Nanobody design against a Bacteroidales Arm DNA-binding domain

The target is an Arm DNA-binding domain-containing protein from Bacteroidales, possibly just one domain of it. Its site combines a helical face with neighbouring strands and loops.

Target sequence: MATIKVKFRASSVEMKEGSLYYQVIHNRLARQVHTGYKLFPSEWDAGISEIVMDSGTEGGRRNYLLSVKTALAENLSRLRSIIAQQGCF

Starting nanobody: QVQLQESGGGLVQAGDSLRLSCAASGRTFLIGAMGWFRQAPGKEREFVAGIRWSGGSTHYADFVKGRFTISRDNVKNTVYLQMNSLKPEDTAVYYCAAGLLPSPSDDEDGYIYWGQGTQVTVSS

A model of the two together, with the target as the first chain:
Amino acid sequence: MATIKVKFRASSVEMKEGSLYYQVIHNRLARQVHTGYKLFPSEWDAGISEIVMDSGTEGGRRNYLLSVKTALAENLSRLRSIIAQQGCF
Amino acid sequence: QVQLQESGGGLVQAGDSLRLSCAASGRTFLIGAMGWFRQAPGKEREFVAGIRWSGGSTHYADFVKGRFTISRDNVKNTVYLQMNSLKPEDTAVYYCAAGLLPSPSDDEDGYIYWGQGTQVTVSS
């Protein structure tokens, strides 16, 4: 049984977006699967592993963040399917 | 695993067109998205174009400016890069890449399977 968690890694450059990735633990091996999505740290709540939007989020940015939220659910389902059918990647 | 093989590179004149192909084989179930990257001598490898494997949505680097088109042939498990209006600055080794996730990424870390590359040389 695999454990899959969504993680955020902030950029070492101040005010620059960080990266979203999955940590996949299966058969005692840990791997990272990068999503290509970028977030500012204020857009991520590490405590609940969720994207955060507030009233200051503009329409274009809000649409992007909503699309990432949808994609994270799809990606999780895809990763579970890959592991169930293939066992590795 | 997935094997990727590029073809179609060569020497062309500025203004010419060229079509690259990337044939995928092996456990192609693992492919969520495909991308093209390029690397000129002495430069870092850079994203060119990406395509979602099952949906066909595309993403392009800004420098493409409509000159290149990525496409997929569902029957042949092949991805193409049509390159029009080629410039000497397009000279590079072009790499095909595949990632597990369905959203095409402009970050090379989003791709885990890579071809060996094909040389494109554009002379003035």

Numbering is sequential along each chain, with no antibody scheme. All structures and binding outcomes here are computed, not measured. Each step makes replacements in the nanobody and is compared with the working design, the best so far.

Step 1 is R27N in CDR1, where Arg27 hydrogen-bonds to the target's Gln86 and packs against it. Predicted binding is reduced. Asn27 holds no steady contact, the pose shifts, and the binder's Ser103 loses its bond to target Tyr37. In this setting the shorter side chain may not reach its partner.

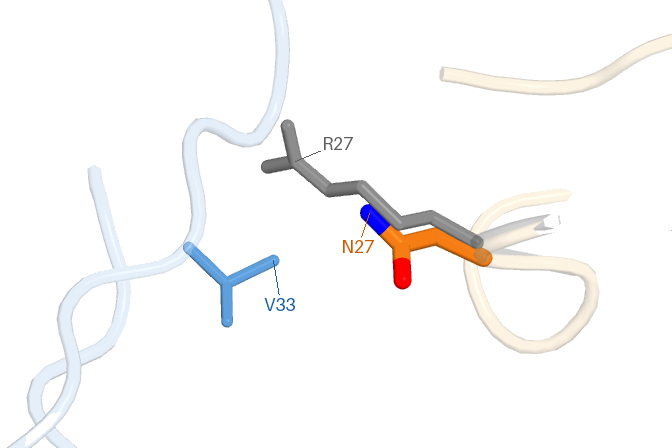
R27N near target Val33, with the old binder laid onto the new pose, the old side chain gray, the new one orange and the target blue. Throughout, dashed lines are the polar contacts of just the one model drawn; the text goes by what most predictions agree on, which may be fewer bonds.

Step 2 tries S103N in CDR3, replacing the serine that bonds to target Tyr37. Predicted binding is essentially unchanged, and the working design keeps serine. Asn103 bonds to the backbone of target Thr35 and rests on Tyr37, but the binder's Arg27 and Phe29 lose some contacts, which may cancel the gain.

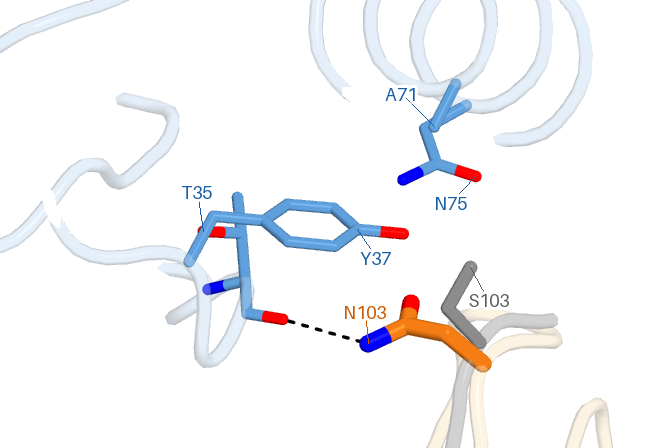
S103N with target Thr35, Tyr37 and Asn75.

Step 3 makes L101T. This CDR3 leucine nestles among target Tyr22, Val33, Thr35, Asn75 and Leu79. The replacement is predicted to be very harmful, and no reliable pose emerges. Threonine is shorter and more polar, so it probably cannot fill this largely hydrophobic pocket.

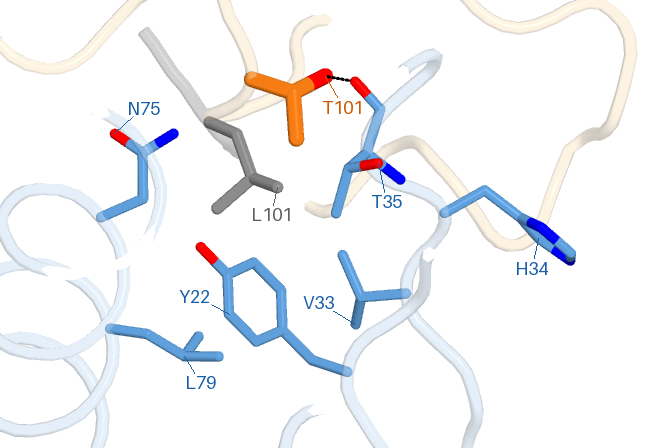
L101T among target Tyr22, Val33, Thr35, Asn75 and Leu79.

Step 4 combines G32T/L100F. Gly32 in CDR1 grazes target Arg78, while Leu100 in CDR3 lies against target Val33, Ile82 and Phe89 and bonds through its backbone to Arg78. Predicted binding is greatly reduced, with the complex left uncertain. Both replacements add bulk near Arg78, and either could cause crowding.

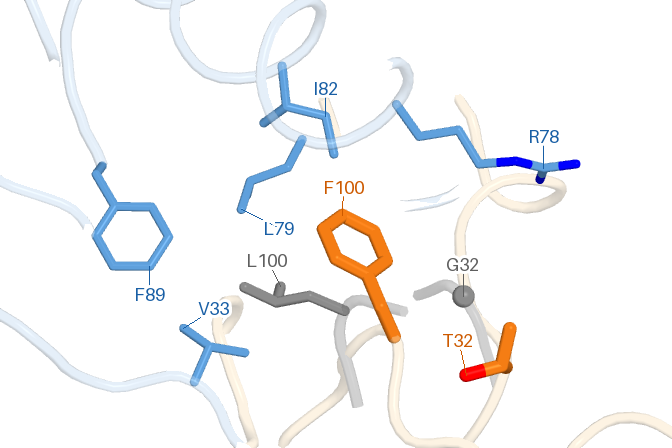
G32T/L100F with target Val33, Arg78, Ile82 and Phe89.

Step 5 pairs L100I/P102W. Leu100 has the same contacts as before, and its CDR3 neighbour Pro102 lies against target Glu74 and Arg78. The pair is expected to enhance affinity and enters the working design. Ile100 preserves the leucine's contacts, while Trp102 keeps the proline's and adds a backbone hydrogen bond to target Asn75. Unlike proline, tryptophan has a backbone NH to donate, and its broad ring may suit the long target side chains. Neither replacement is tested alone, so the credit is shared.

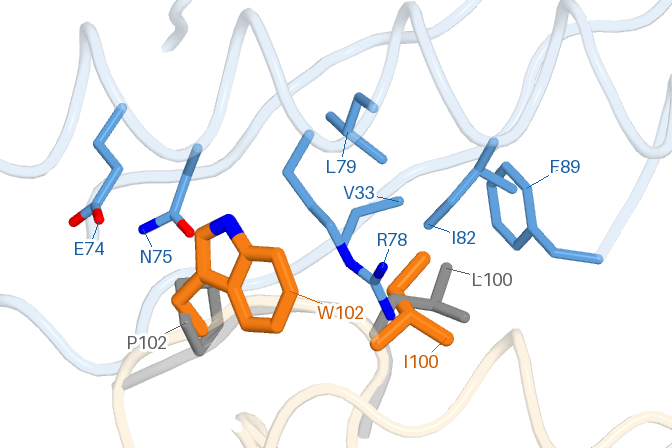
L100I/P102W with target Val33, Glu74, Asn75, Arg78 and Ile82.

Step 6 is W102P/S103G, replacing the tryptophan on target Glu74, Asn75 and Arg78 and the serine on Tyr37. Predicted binding is reduced. Pro102 only brushes Asn75 and Arg78, and Gly103 scarcely meets Thr35 and Tyr37. The lost packing and hydrogen bonds together are a likely cause.

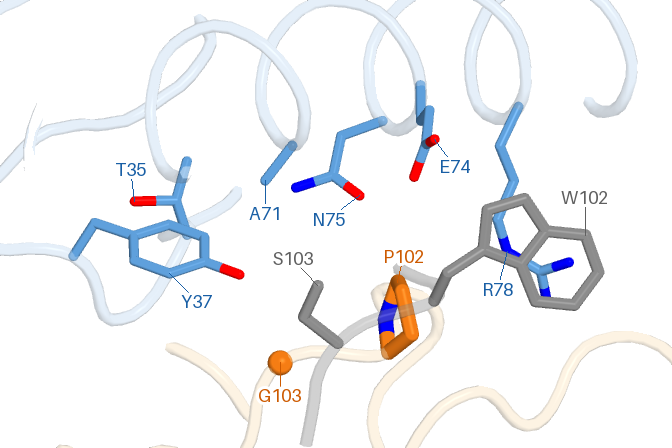
W102P/S103G with target Thr35, Tyr37, Glu74, Asn75 and Arg78.

Step 7 makes G32W/D109T. Gly32 sits at the edge of target Arg78, and Asp109 in CDR3 leans on target His34. The pair is expected to reduce affinity sharply, and the nanobody cannot be placed with confidence. As in step 4, position 32 may lack room for a side chain, though the loss of Asp109 could also matter.

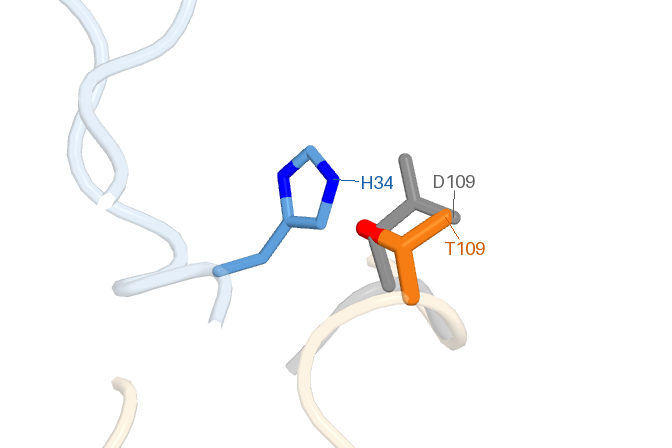
D109T beside target His34.

Step 8 tries R27M, on the arginine that bonds to and packs against target Gln86. It is predicted to be harmful. Met27 still lies on Gln86 but makes no hydrogen bond, and the binder's Ile100 loses touch with target Ile82. Length without a polar tip seems insufficient here.

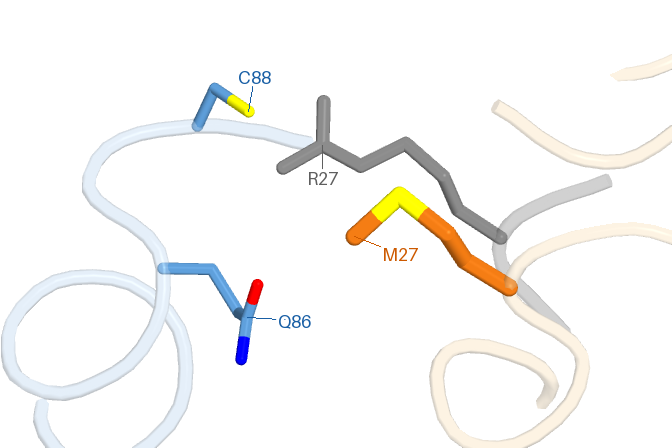
R27M with target Gln86 and Cys88.

Step 9 is D109Y/G110P in CDR3, where Asp109 rests on target His34 and Gly110 just reaches it. Predicted binding is strongly reduced. Tyr109 finds no steady partner, and Pro110 meets target Gly36. The pose moves, separating the binder's Arg27 from target Gln86 and its Ile100 from Ile82. A bulky ring next to a rigid proline may distort the loop.

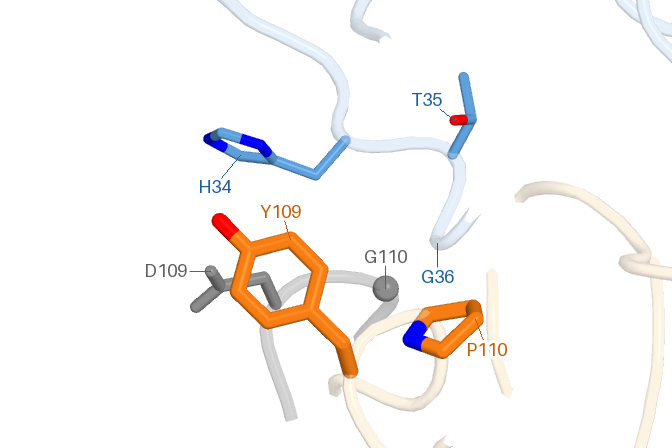
D109Y/G110P with target His34, Thr35 and Gly36.

Step 10 combines W102G/S105Y. Trp102 covers target Glu74 and Arg78 and bonds to Asn75, while Ser105 in CDR3 skims target Gly36. The pair is predicted to be very harmful, leaving no trustworthy pose. Glycine may sacrifice packing and loosen the loop, or tyrosine may not fit beside Gly36.

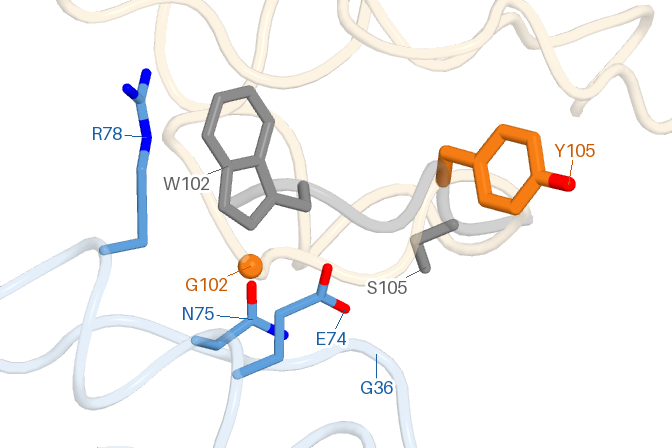
W102G/S105Y laid onto the earlier design's pose, with target Gly36, Glu74, Asn75 and Arg78.

Step 11 makes L101G, removing the side chain that sits among target Tyr22, Val33, Thr35, Asn75 and Leu79. Predicted binding is greatly reduced, and the pose is unresolved. Together with step 3, this suggests that the leucine anchors the loop by filling its pocket.

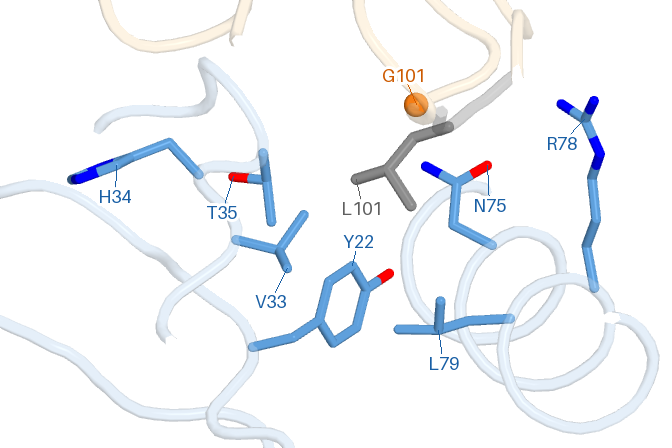
L101G among target Tyr22, Val33, Thr35, Asn75 and Leu79.

Step 12 is R52Y/W102Y. Arg52 in CDR2 forms a salt bridge with target Glu74, and Trp102 contacts Glu74, Asn75 and Arg78. These replacements are expected to reduce affinity. Tyr52 has no lasting contact. Tyr102 keeps the Asn75 bond and both packs against and bonds to Arg78, but leaves Glu74. The binder's Ser105 and Asp107 gain packing on target Gly36 and Lys38, apparently too little to offset releasing Glu74.

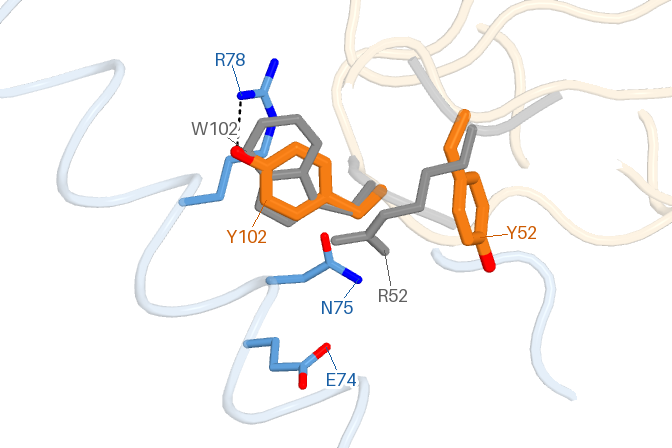
R52Y/W102Y with target Glu74, Asn75 and Arg78.

Step 13 tries G110A, on the glycine that lightly touches target His34. The replacement is predicted to be helpful and is carried forward. Ala110 only grazes target His34, Thr35 and Gly36, so contacts do not explain the gain. Alanine may steady the loop without constraining it as much as proline.

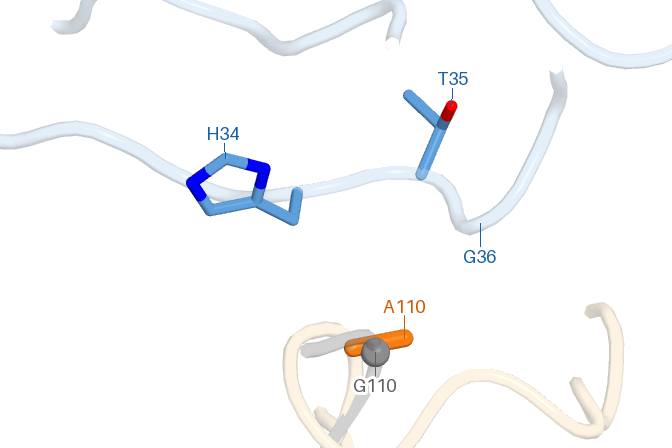
G110A with target His34, Thr35 and Gly36.

Step 14 pairs L101A/W102F, replacing the leucine in the target's Tyr22, Val33 and Leu79 pocket and the tryptophan on Glu74 and Arg78. The pair is expected to reduce affinity severely, and no dependable complex is found. Shrinking Leu101 is probably enough, given steps 3 and 11, so this says little about Phe102.

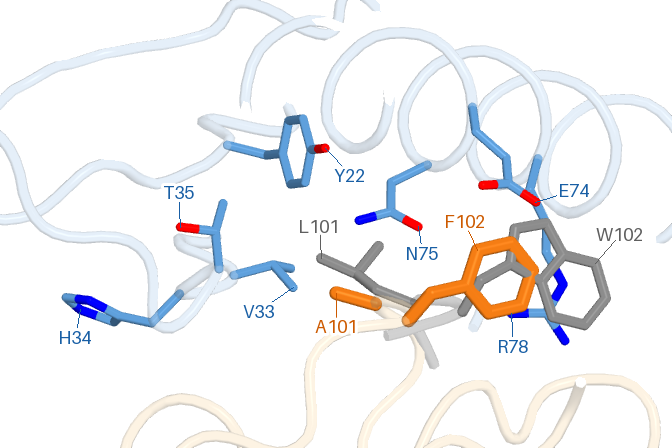
L101A/W102F with target Tyr22, Val33, Glu74, Asn75 and Arg78.

Step 15 makes I31L/Y113D. Ile31 in CDR1 bonds through its backbone to target Arg78, and Tyr113 in CDR3 brushes target Phe89. Predicted binding is reduced. Leu31 keeps the bond, but Asp113 has no steady contact, and packing is lost between the binder's Arg27 and target Gln86 and between its Ile100 and Ile82. A charge near the hydrophobic patch may be unfavorable, though either replacement could be responsible.

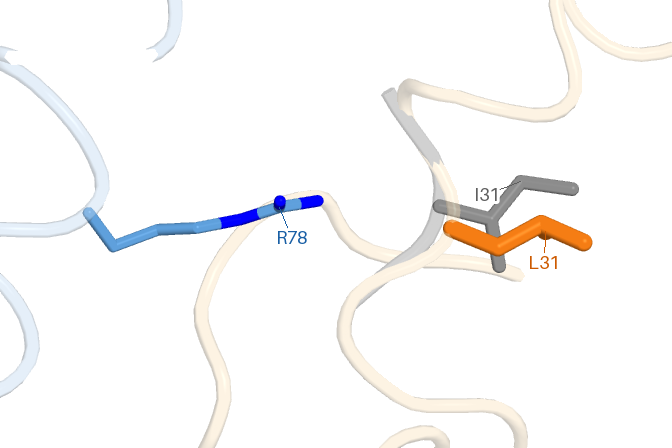
I31L beside target Arg78.

Step 16 combines R27N/S103N. Arg27 now contacts target Gln86 and bonds to the backbone of Cys88, while Ser103 bonds to target Tyr37. Predicted binding is improved, and both replacements are kept. Asn27 bonds to Gln86, and Asn103 packs on Tyr37 while bonding to target Asn75 and the Thr35 backbone. Neither helped alone in the starting design, so the gain may depend on their pairing or on the CDR3 replacements adopted since.

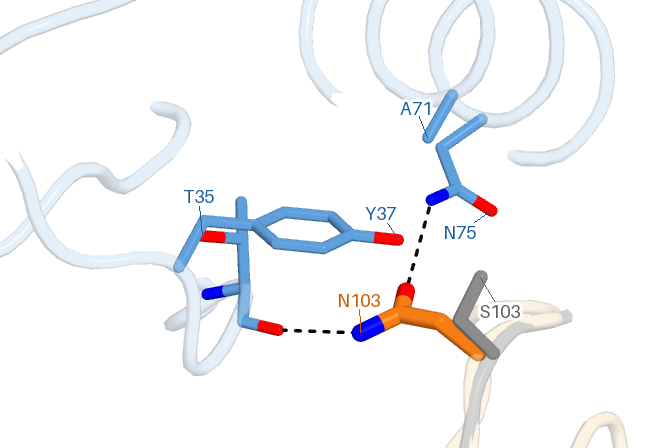
S103N with target Thr35, Tyr37 and Asn75.

The best design overall carries R27N/L100I/P102W/S103N/G110A. Its predicted binding is far better than that of the start, and its interface is modelled with confidence.

Final nanobody: QVQLQESGGGLVQAGDSLRLSCAASGNTFLIGAMGWFRQAPGKEREFVAGIRWSGGSTHYADFVKGRFTISRDNVKNTVYLQMNSLKPEDTAVYYCAAGILWNPSDDEDAYIYWGQGTQVTVSS

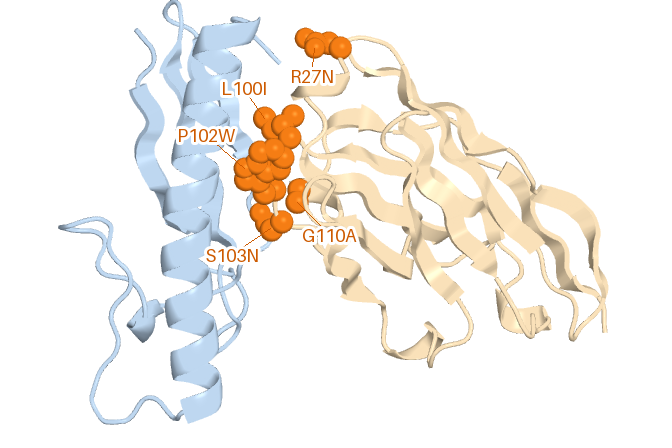
The final complex, with the target pale blue, the binder pale orange and side chains that differ from the start as orange spheres.

The predictions favor a hydrophobic centre on the binder. Leu101 fills the pocket at target Tyr22, Val33 and Leu79, while an aliphatic residue at 100, with Phe29, Leu30 and Ile112, covers the target's Ile82 and Phe89 patch. The binder's backbone at 29 to 31 and at 100 bonds to target Arg78, and Trp102, adopted together with Ile100, lies against that arginine and Glu74.

Around this centre they favor matched polar groups: binder Arg52 opposite target Glu74, Asp107 opposite Lys38, and Asp109 against His34. Position 27 suits a side chain able to hydrogen-bond to target Gln86, with asparagine preferred only alongside Asn103 in the refined CDR3. Position 110 favors alanine.

The clearest thing to avoid is a smaller residue at 101. Bulk at 32, proline at 110, aspartate at 113, and the loss of Arg52, Trp102 or Asp109 also accompany weaker predicted binding, though only in paired replacements that leave the individual cause uncertain.